# Design review: a nanobody against a DUF3846 protein

The target is a DUF3846 domain-containing protein from Muribaculaceae.

Target sequence: MKLLPDKAYLIKENGEICQIKPGNGTDFVLEEVQWYVAGFIEVVRLNNQQIMIVDEEGKFNKGHNVFATAIADLNNAIRGNDYIAGDAVICPSAMFR

Starting nanobody, numbered sequentially along the chain: EVQLVESGGGLVQPGGSLTLSCAASGFIYLAIAFAWYRQAPGKKRELVAYIYRRGITNYMKSVKGRFTISRDNAKNSVYLQMNSLRAEDTAVYYCAAIDFRDRLIYWGQGTLVTVSS

This is the structural model for those sequences.
């Protein structure tokens, strides 16, 4: 599966990856992303064009997300042995303001 | 194109050991991370262990100390050494790889591990 930079994806803790779209067609609303990540959100900036949206408290009650962690680490968005927990959304910055 | 092929699964008694292998073909310089996942019947697929290109590893809590993930970059292979196996380790085990340069994610077909007395 190839991840396109202009598309949004749900990267699940179990390694499943689904392309997703904002319900309104242009940008995700807060409740929508909170539903995807099952919690209150934290935004991780990956680069000038993309962000990752994660559960801000995911490390307390959710497992490691290897693909999300790898993507964040490769973009230098996390350091050392830090990691992403739970389901994560990756999308263009323009899709979440 | 990268293909992942798992092998080494089988039937083993509790307390026994198995080594799973995952051979990657194609442009394997591009594999930044390998992971092992497993799925038991009726359960969600779960992460078991992962290894990054630089050798950084991590394990789920229930397998830490019993399982060891390793990679051989020259052979484009990743391994899961499973020791002290328990009935709850029974599952289909999947190898996965991520390639950031092409933004591709690859999955193997799975290999069955059955731990039974």
């Amino acid at each position: 599966m190839k991840l396109l930079p202009d598309k949004a994806y749900l990267i699940k803790e179990n390694g499943e990856i689904c392309q997703i779209k904002p319900g309104n067609g242009t940008d995700f609303v807060l409740e929508e992303v909170q539903w995807y990540v099952a919690g209150f959100i934290e935004v991780v900036r990956l680069n000038n064009q993309q962000i990752m949206i994660v559960d801000e408290e995911g490390k307390f009650n959710k497992g490691h997300n290897v693909f999300a962690t790898a993507i964040a680490d490769l973009n230098n968005a996390i350091r050392g042995n830090d990691y992403i927990a739970g389901d994560a959304v990756i999308c263009p910055s323009a899709m979440f303001r | 194109e990268v293909q992942l092929v798992e092998s080494g699964g089988g039937l083993v008694q509790p307390g026994g050991s198995l080594t799973l292998s995952c051979a990657a073909s194609g442009f394997i310089y591009l594999a930044i991370a390998f992971a092992w996942y497993r799925q038991a019947p009726g359960k969600k697929r779960e992460l078991v262990a992962y290894i990054y290109r630089r050798g950084i590893t991590n394990y789920m809590k229930s397998v830490k100390g019993r399982f060891t993930i390793s990679r051989d970059n020259a052979k484009n292979s990743v391994y899961l050494q499973m020791n002290s196996l328990r009935a709850e380790d029974t599952a289909v085990y999947y190898c996965a790889a991520i390639d950031f340069r092409d933004r591709l994610i690859y999955w193997g077909q799975g290999t069955l591990v059955t731990v039974s007395s």

Both the structures and the binding outcomes judged from their interfaces are computed, not measured.

## A97M

The first candidate replaces A97, in the binder's CDR3, with a longer, flexible methionine. The baseline is the starting design, which has no reliable placement on the target, so the alanine has no contacts to assign. The candidate ranks lower and is set aside. Its placement is also uncertain, leaving no contacts to explain the drop.

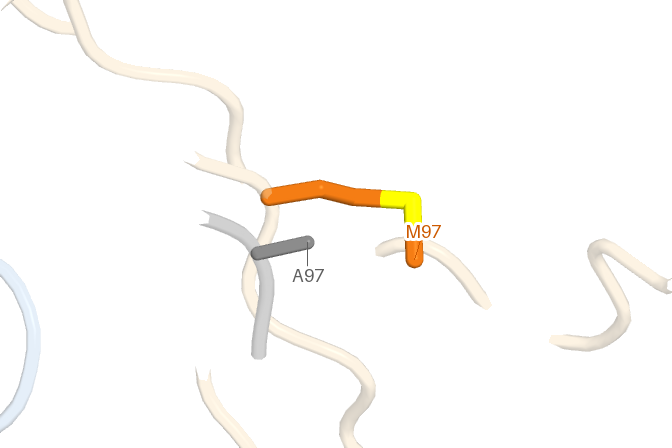
The binder's A97M change, with the old side chain in gray and the new one in orange; target residues, blue in the close-ups, are too distant to appear here. The close-ups each come from a single predicted structure, whose polar contacts are dashed; a bond that most other predictions lack is treated as absent in the text.

## I105P

Proline, which restricts the backbone, replaces I105 in CDR3, whose partners are unknown in the baseline. The change is predicted to be harmless but brings no gain, so isoleucine stays. The candidate does settle into a defined pose, with P105 against the target's I17 and F67, though this does not lift its rank.

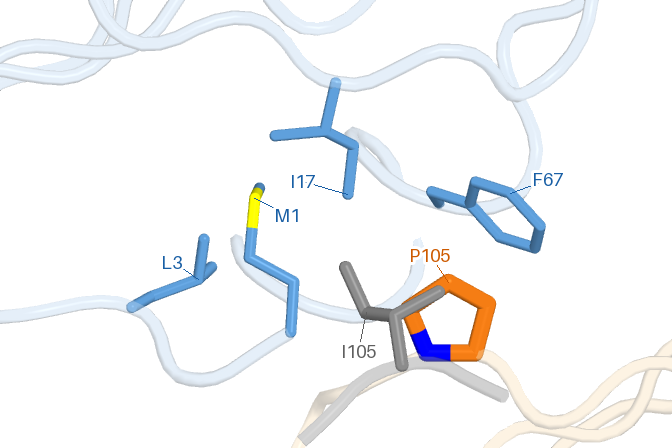
I105P on the binder, shown with target residues M1, L3, I17 and F67.

## Y50F

This change removes the hydroxyl from Y50 in CDR2 and keeps the ring. What the tyrosine touches in the baseline is unresolved. The change is predicted to be harmful, and Y50 is retained. The hydroxyl may supply a useful hydrogen bond, but neither model is reliable enough to show one.

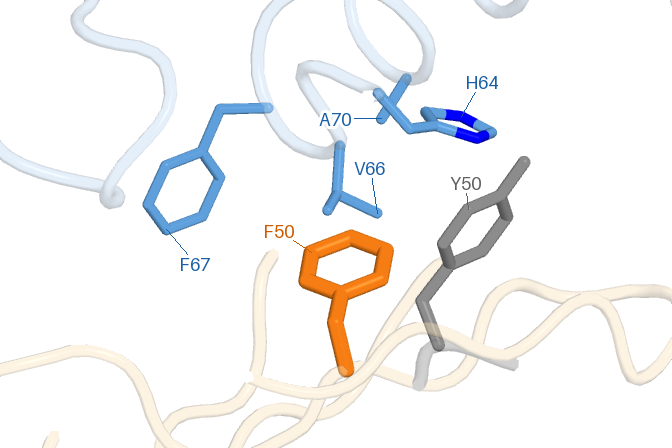
The binder's Y50F change beside target residues H64, V66, F67 and A70.

## I32M

In CDR1, the branched I32, which has no established partners, becomes an unbranched methionine. This candidate ranks below the baseline and is dropped. It yields no dependable pose, so the cause is unclear, although a more flexible hydrophobic chain is apparently not enough here.

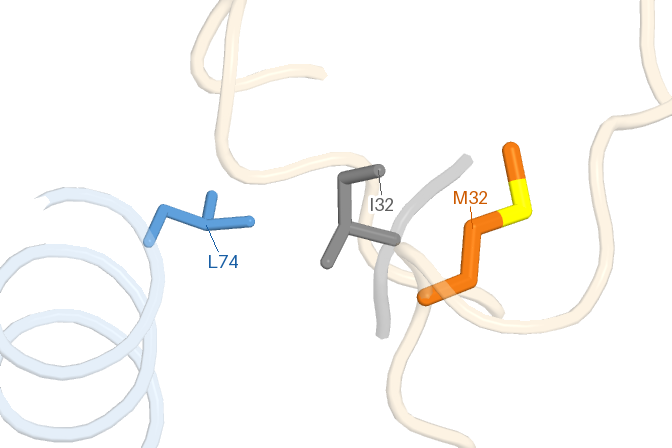
I32M on the binder, next to the target's L74.

## I32R

The same isoleucine, still without assignable contacts, becomes a long, positively charged arginine. The result ranks lower, and the baseline stands. Because the docking remains uncertain, the effects of charge and shape cannot be told apart.

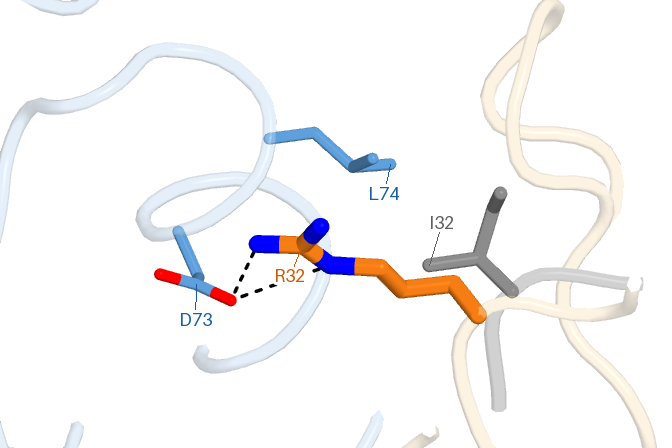
I32R on the binder, with the target's D73 and L74.

## L104W

A bulky tryptophan takes the place of L104 in CDR3, another residue with undefined contacts. The ranking is essentially unchanged, and the change is not carried forward. With the added aromatic surface, the binder still has no clear position on the target.

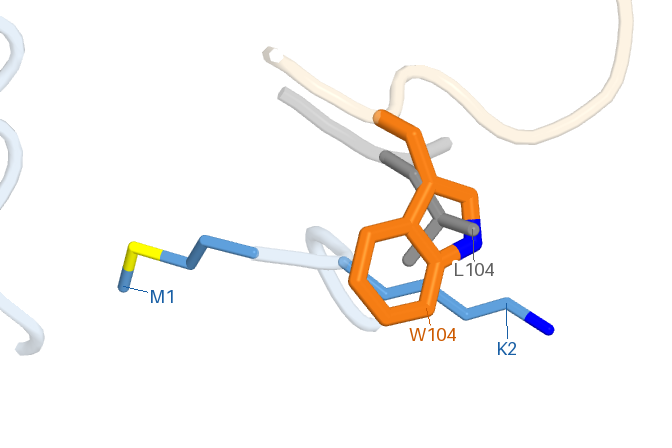
The binder's L104W change near target residues M1 and K2.

## L104A

Here the binder's L104, with no known partners, is trimmed to alanine. The candidate ranks higher and becomes the baseline.

The complex now has a well-defined pose, in which A104 rests against the target's K2. Since tryptophan does no better than leucine, a plausible reading is that a small side chain lets CDR3 settle beside the target's N-terminus.

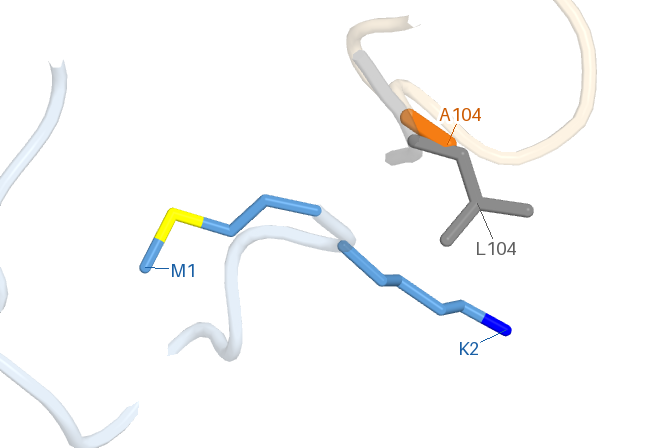
The binder's L104A change near target residues M1 and K2.

## I56Y

I56 in CDR2 only grazes the target's N81, and this candidate makes it a tyrosine. The change is predicted to be neutral and is not kept. Y56 brushes the target's G80 and N81 without engaging either firmly, which probably explains why the larger side chain adds nothing.

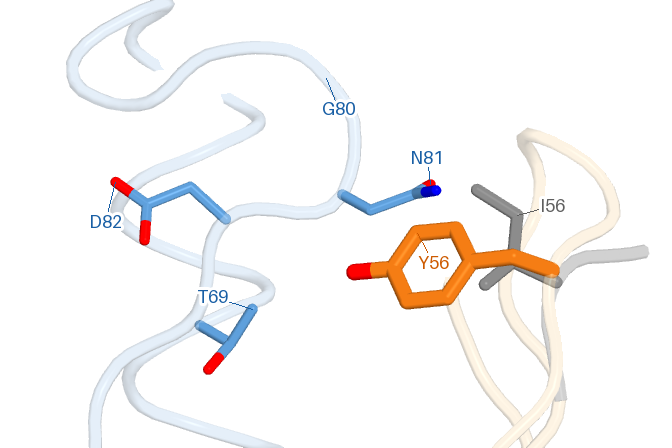
I56Y on the binder, with target residues T69, G80, N81 and D82.

## I105A

Alanine replaces the binder's I105, which in this baseline lies against the target's I17 and F67 and forms a backbone-to-backbone hydrogen bond with its M1. The candidate ranks far lower, so isoleucine remains.

The model no longer places the binder reliably. A methyl group is probably too small to cover this hydrophobic patch, and losing that packing may also loosen the backbone pairing.

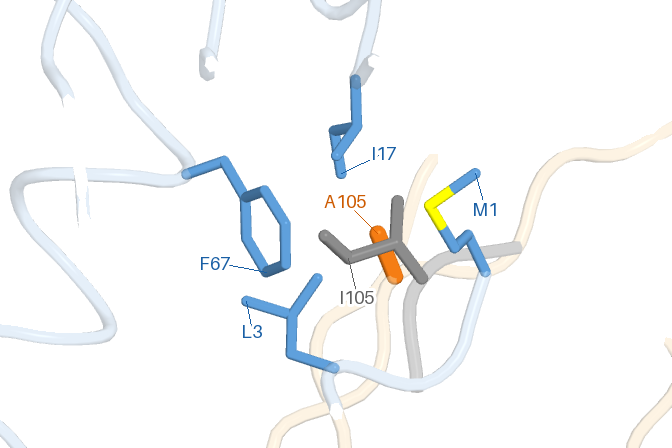
I105A on the binder, shown with target residues M1, L3, I17 and F67.

## I105V with L104A

Valine shortens the binder's I105 by one carbon while keeping its branch, at the same site against target residues M1, I17 and F67. This change is predicted to be harmless, with no advantage that would displace the baseline.

V105 preserves both the packing and the backbone hydrogen bond. The contrast with alanine suggests that the position needs some hydrophobic bulk, but not the full length of isoleucine.

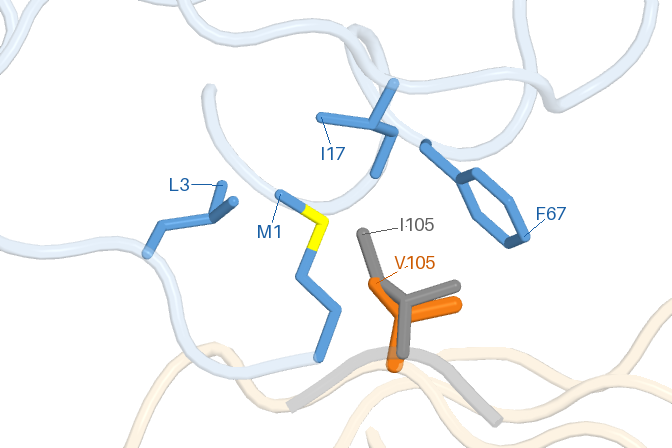
I105V on the binder, shown with target residues M1, L3, I17 and F67.

## I32Y

In the current baseline, I32 of CDR1 sits against A70 and L74 on a target helix. This candidate substitutes tyrosine. The change is predicted to be helpful and joins L104A in the baseline.

Y32 keeps the hydrophobic contacts and adds a hydrogen bond to the target's D73. Elsewhere, the binder's Y52 gains a hydrogen bond to target H64 as the binder's N58 loses its own, and binder R103 bonds to target N75. Tyrosine likely suits this mixed surface because its ring covers the nonpolar part while its hydroxyl reaches the acid. Neither methionine nor arginine offers that rigid shape with a polar tip, though both are judged without L104A, so the comparison is indirect.

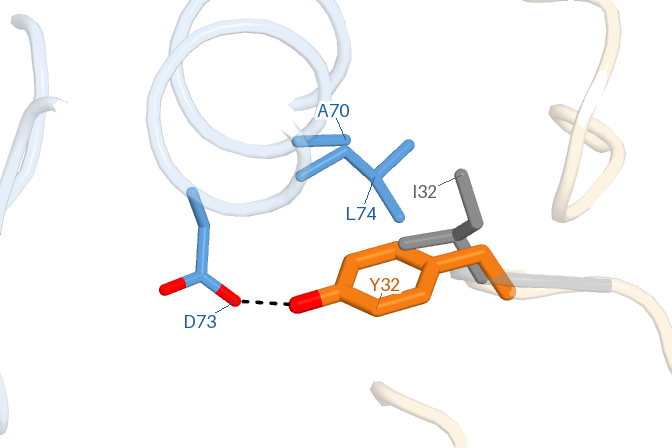
The binder's I32Y change beside target residues A70, D73 and L74.

## Y32N

A small, polar asparagine replaces the binder's Y32, which covers the target's A70 and L74 and hydrogen-bonds to its D73. The candidate ranks far below the baseline, and tyrosine stays.

N32 retains only the L74 contact. The binder's Y52 also loses its bond to target H64 and now lies against target T69 and A70. Asparagine can form hydrogen bonds, but it seems to lack both the reach and the packing surface this site rewards.

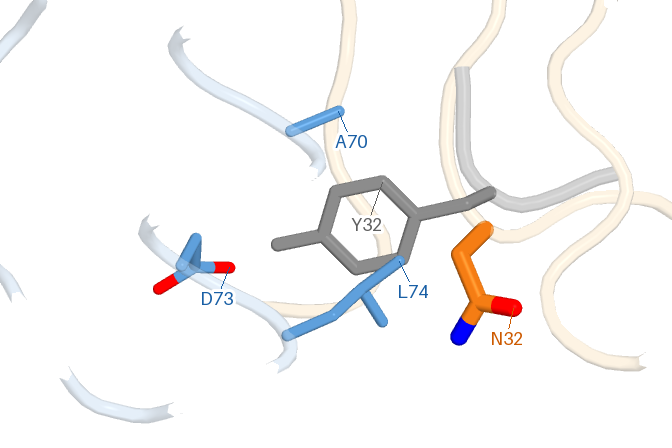
The binder's Y32N change beside target residues A70, D73 and L74.

## I105V with L104A and I32Y

Valine again replaces the binder's I105, now with Y32 present. The isoleucine still contacts the target's I17 and F67 and pairs with its M1 through the backbone. Candidate and baseline rank about level, and I105 is retained.

V105 reproduces those contacts. The hydrogen bond from binder R103 to target N75 disappears at no evident cost, suggesting that it contributes little.

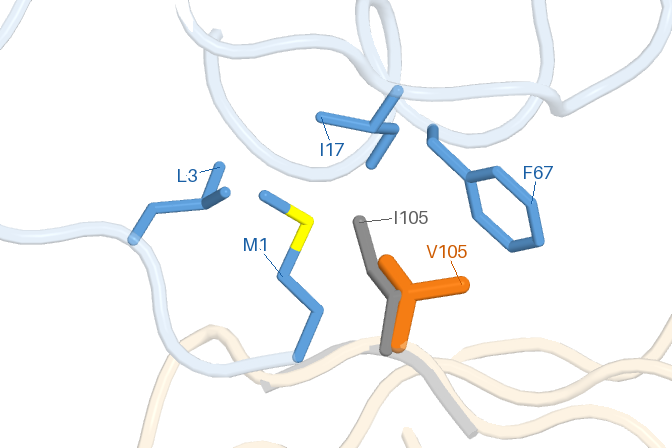
I105V on the binder, with M1, L3, I17 and F67 of the target.

## Y52R

Y52 in CDR2, which hydrogen-bonds to the target's H64, becomes arginine. This candidate ranks far higher and is the new baseline.

R52 lies against the target's T69 and hydrogen-bonds to the backbone of G80 and D82 in a target loop. Arginine plausibly fits because its long stem can pack on the helix while its guanidinium group donates to backbone carbonyls.

Other binder residues adjust too: R53 forms a salt bridge with target D73, Y32 packs against that same aspartate, and N58 recovers its bond to target H64. The binder gives up the R103 bond to target N75, the I105 contact with target I17 and the W107 contact with target F67. The gain may therefore reflect a wider reseating of the interface as well as the arginine's own bonds.

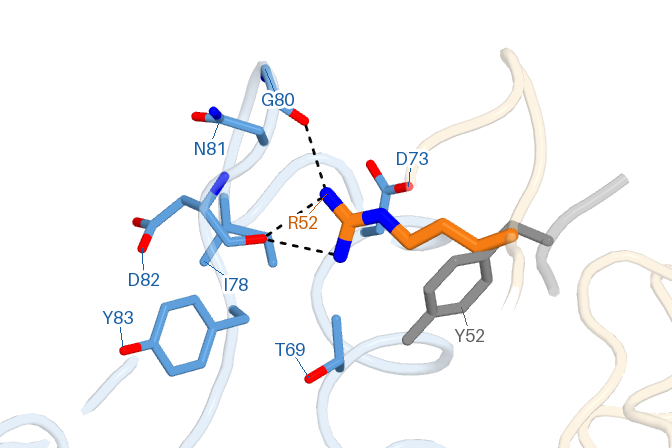
Y52R on the binder, among target residues T69, D73, I78, G80, N81, D82 and Y83.

## R103P

Proline replaces R103 in CDR3, which makes only glancing contact with the target's M1, L3, F67, L74 and N75. The change is predicted to be helpful and is carried into the baseline.

P103 nestles against F67, I71 and L74 on the target helix, and the binder's neighbouring D102 gains contact with target K2. A compact nonpolar ring probably matches this hydrophobic face better than a mobile, charged chain. Proline may also stiffen the loop in a suitable shape.

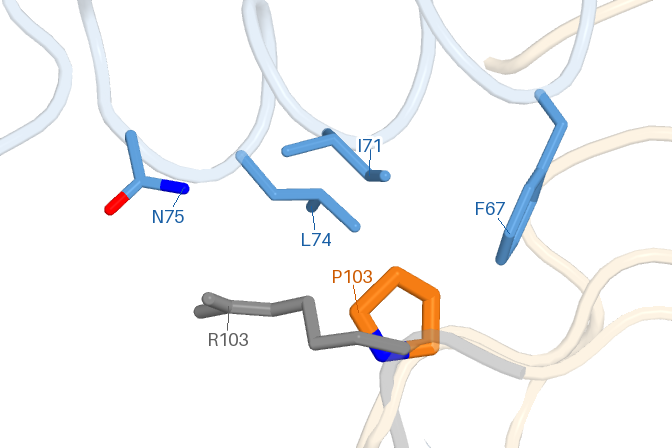
The binder's R103P change with target residues F67, I71, L74 and N75.

## R54Y

R54 in CDR2 has no consistent contact with the target, and here it becomes tyrosine. The candidate ranks about the same, leaving the baseline in place. Y54 finds no lasting partner either, so this side chain appears to matter little to the modelled interface.

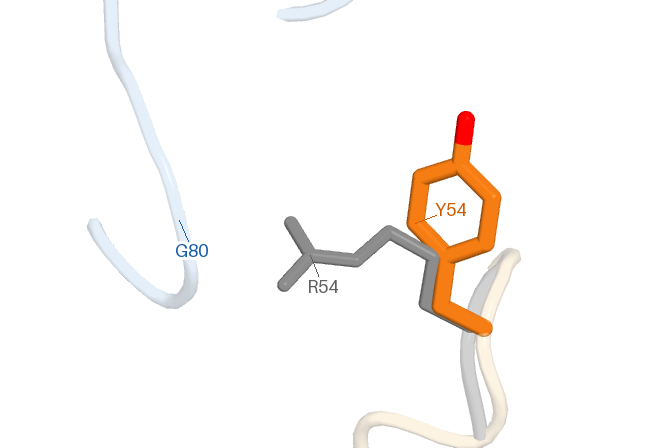
R54Y on the binder, near the target's G80.

## I98L

I98 in CDR3 packs against the target's V66, F67 and A70. Changing it to leucine keeps the size and moves the branch one carbon outward. The change is predicted to be strongly harmful and is rejected.

Of those partners, L98 keeps only A70. The binder's L47 packing and N58 hydrogen bond with target H64 are lost, as is its I56 contact with target N81. New contacts do not compensate: binder Y37 meets target F67, binder I105 meets target I17, and binder P103 forms a backbone hydrogen bond with target L3. Isoleucine's shape seems to set how the binder sits on the helix, so even an isomer can disturb distant contacts.

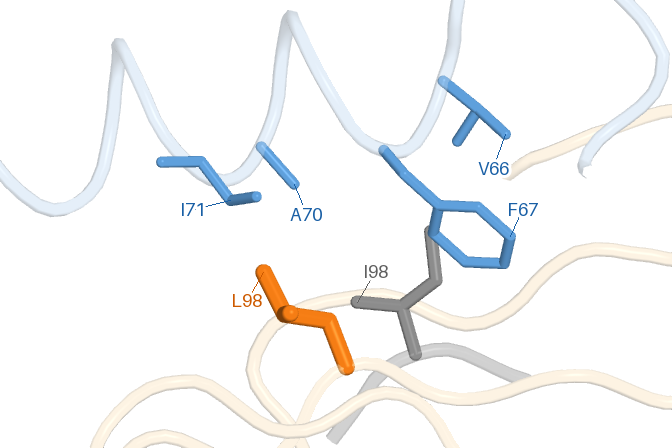
The binder's I98L change beside target residues V66, F67, A70 and I71.

## The design with I32Y, Y52R, R103P and L104A

The best design overall carries these four changes. It ranks far higher than the start, and its interface is predicted with confidence.

Final sequence: EVQLVESGGGLVQPGGSLTLSCAASGFIYLAYAFAWYRQAPGKKRELVAYIRRRGITNYMKSVKGRFTISRDNAKNSVYLQMNSLRAEDTAVYYCAAIDFRDPAIYWGQGTLVTVSS

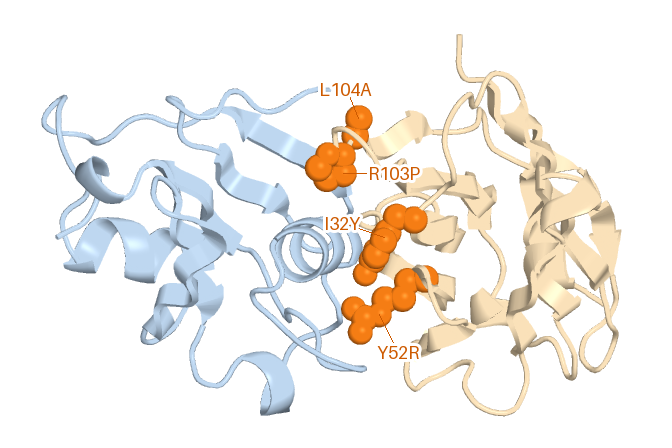
The whole final complex, with the target in pale blue, the binder in pale orange and the side chains that differ from the start as orange spheres.

## What this target wants from a binder

The predictions favor closely fitted nonpolar side chains along the target's helical face of V66, F67, A70, I71 and L74. On the binder, that means isoleucine at 98, proline at 103 and isoleucine at 105, where valine is tolerated in earlier baselines. The binder's F100 adds packing on target L74, and a small alanine is favored at binder position 104, near the target's N-terminus.

Beside that face, the models prefer side chains that both pack and hydrogen-bond: tyrosine at binder position 32, reaching target D73, and arginine at 52, reaching the backbone of target G80 and D82. The binder's R53 pairs with D73 as well, while its Y50 and N58 bond to target H64. Framework residues Y37, R45 and W107 meet the target around N14 and G15, and framework L47 covers target H64 and V66, though none of these framework positions is varied.

The predictions argue against shrinking binder position 105 to alanine or 32 to asparagine, and against moving the branch at 98. In the poorly placed starting design they also disfavor Y50F, A97M, I32M and I32R, for reasons the structures cannot settle. Tyrosine at the binder's peripheral positions 54 and 56 brings no predicted benefit.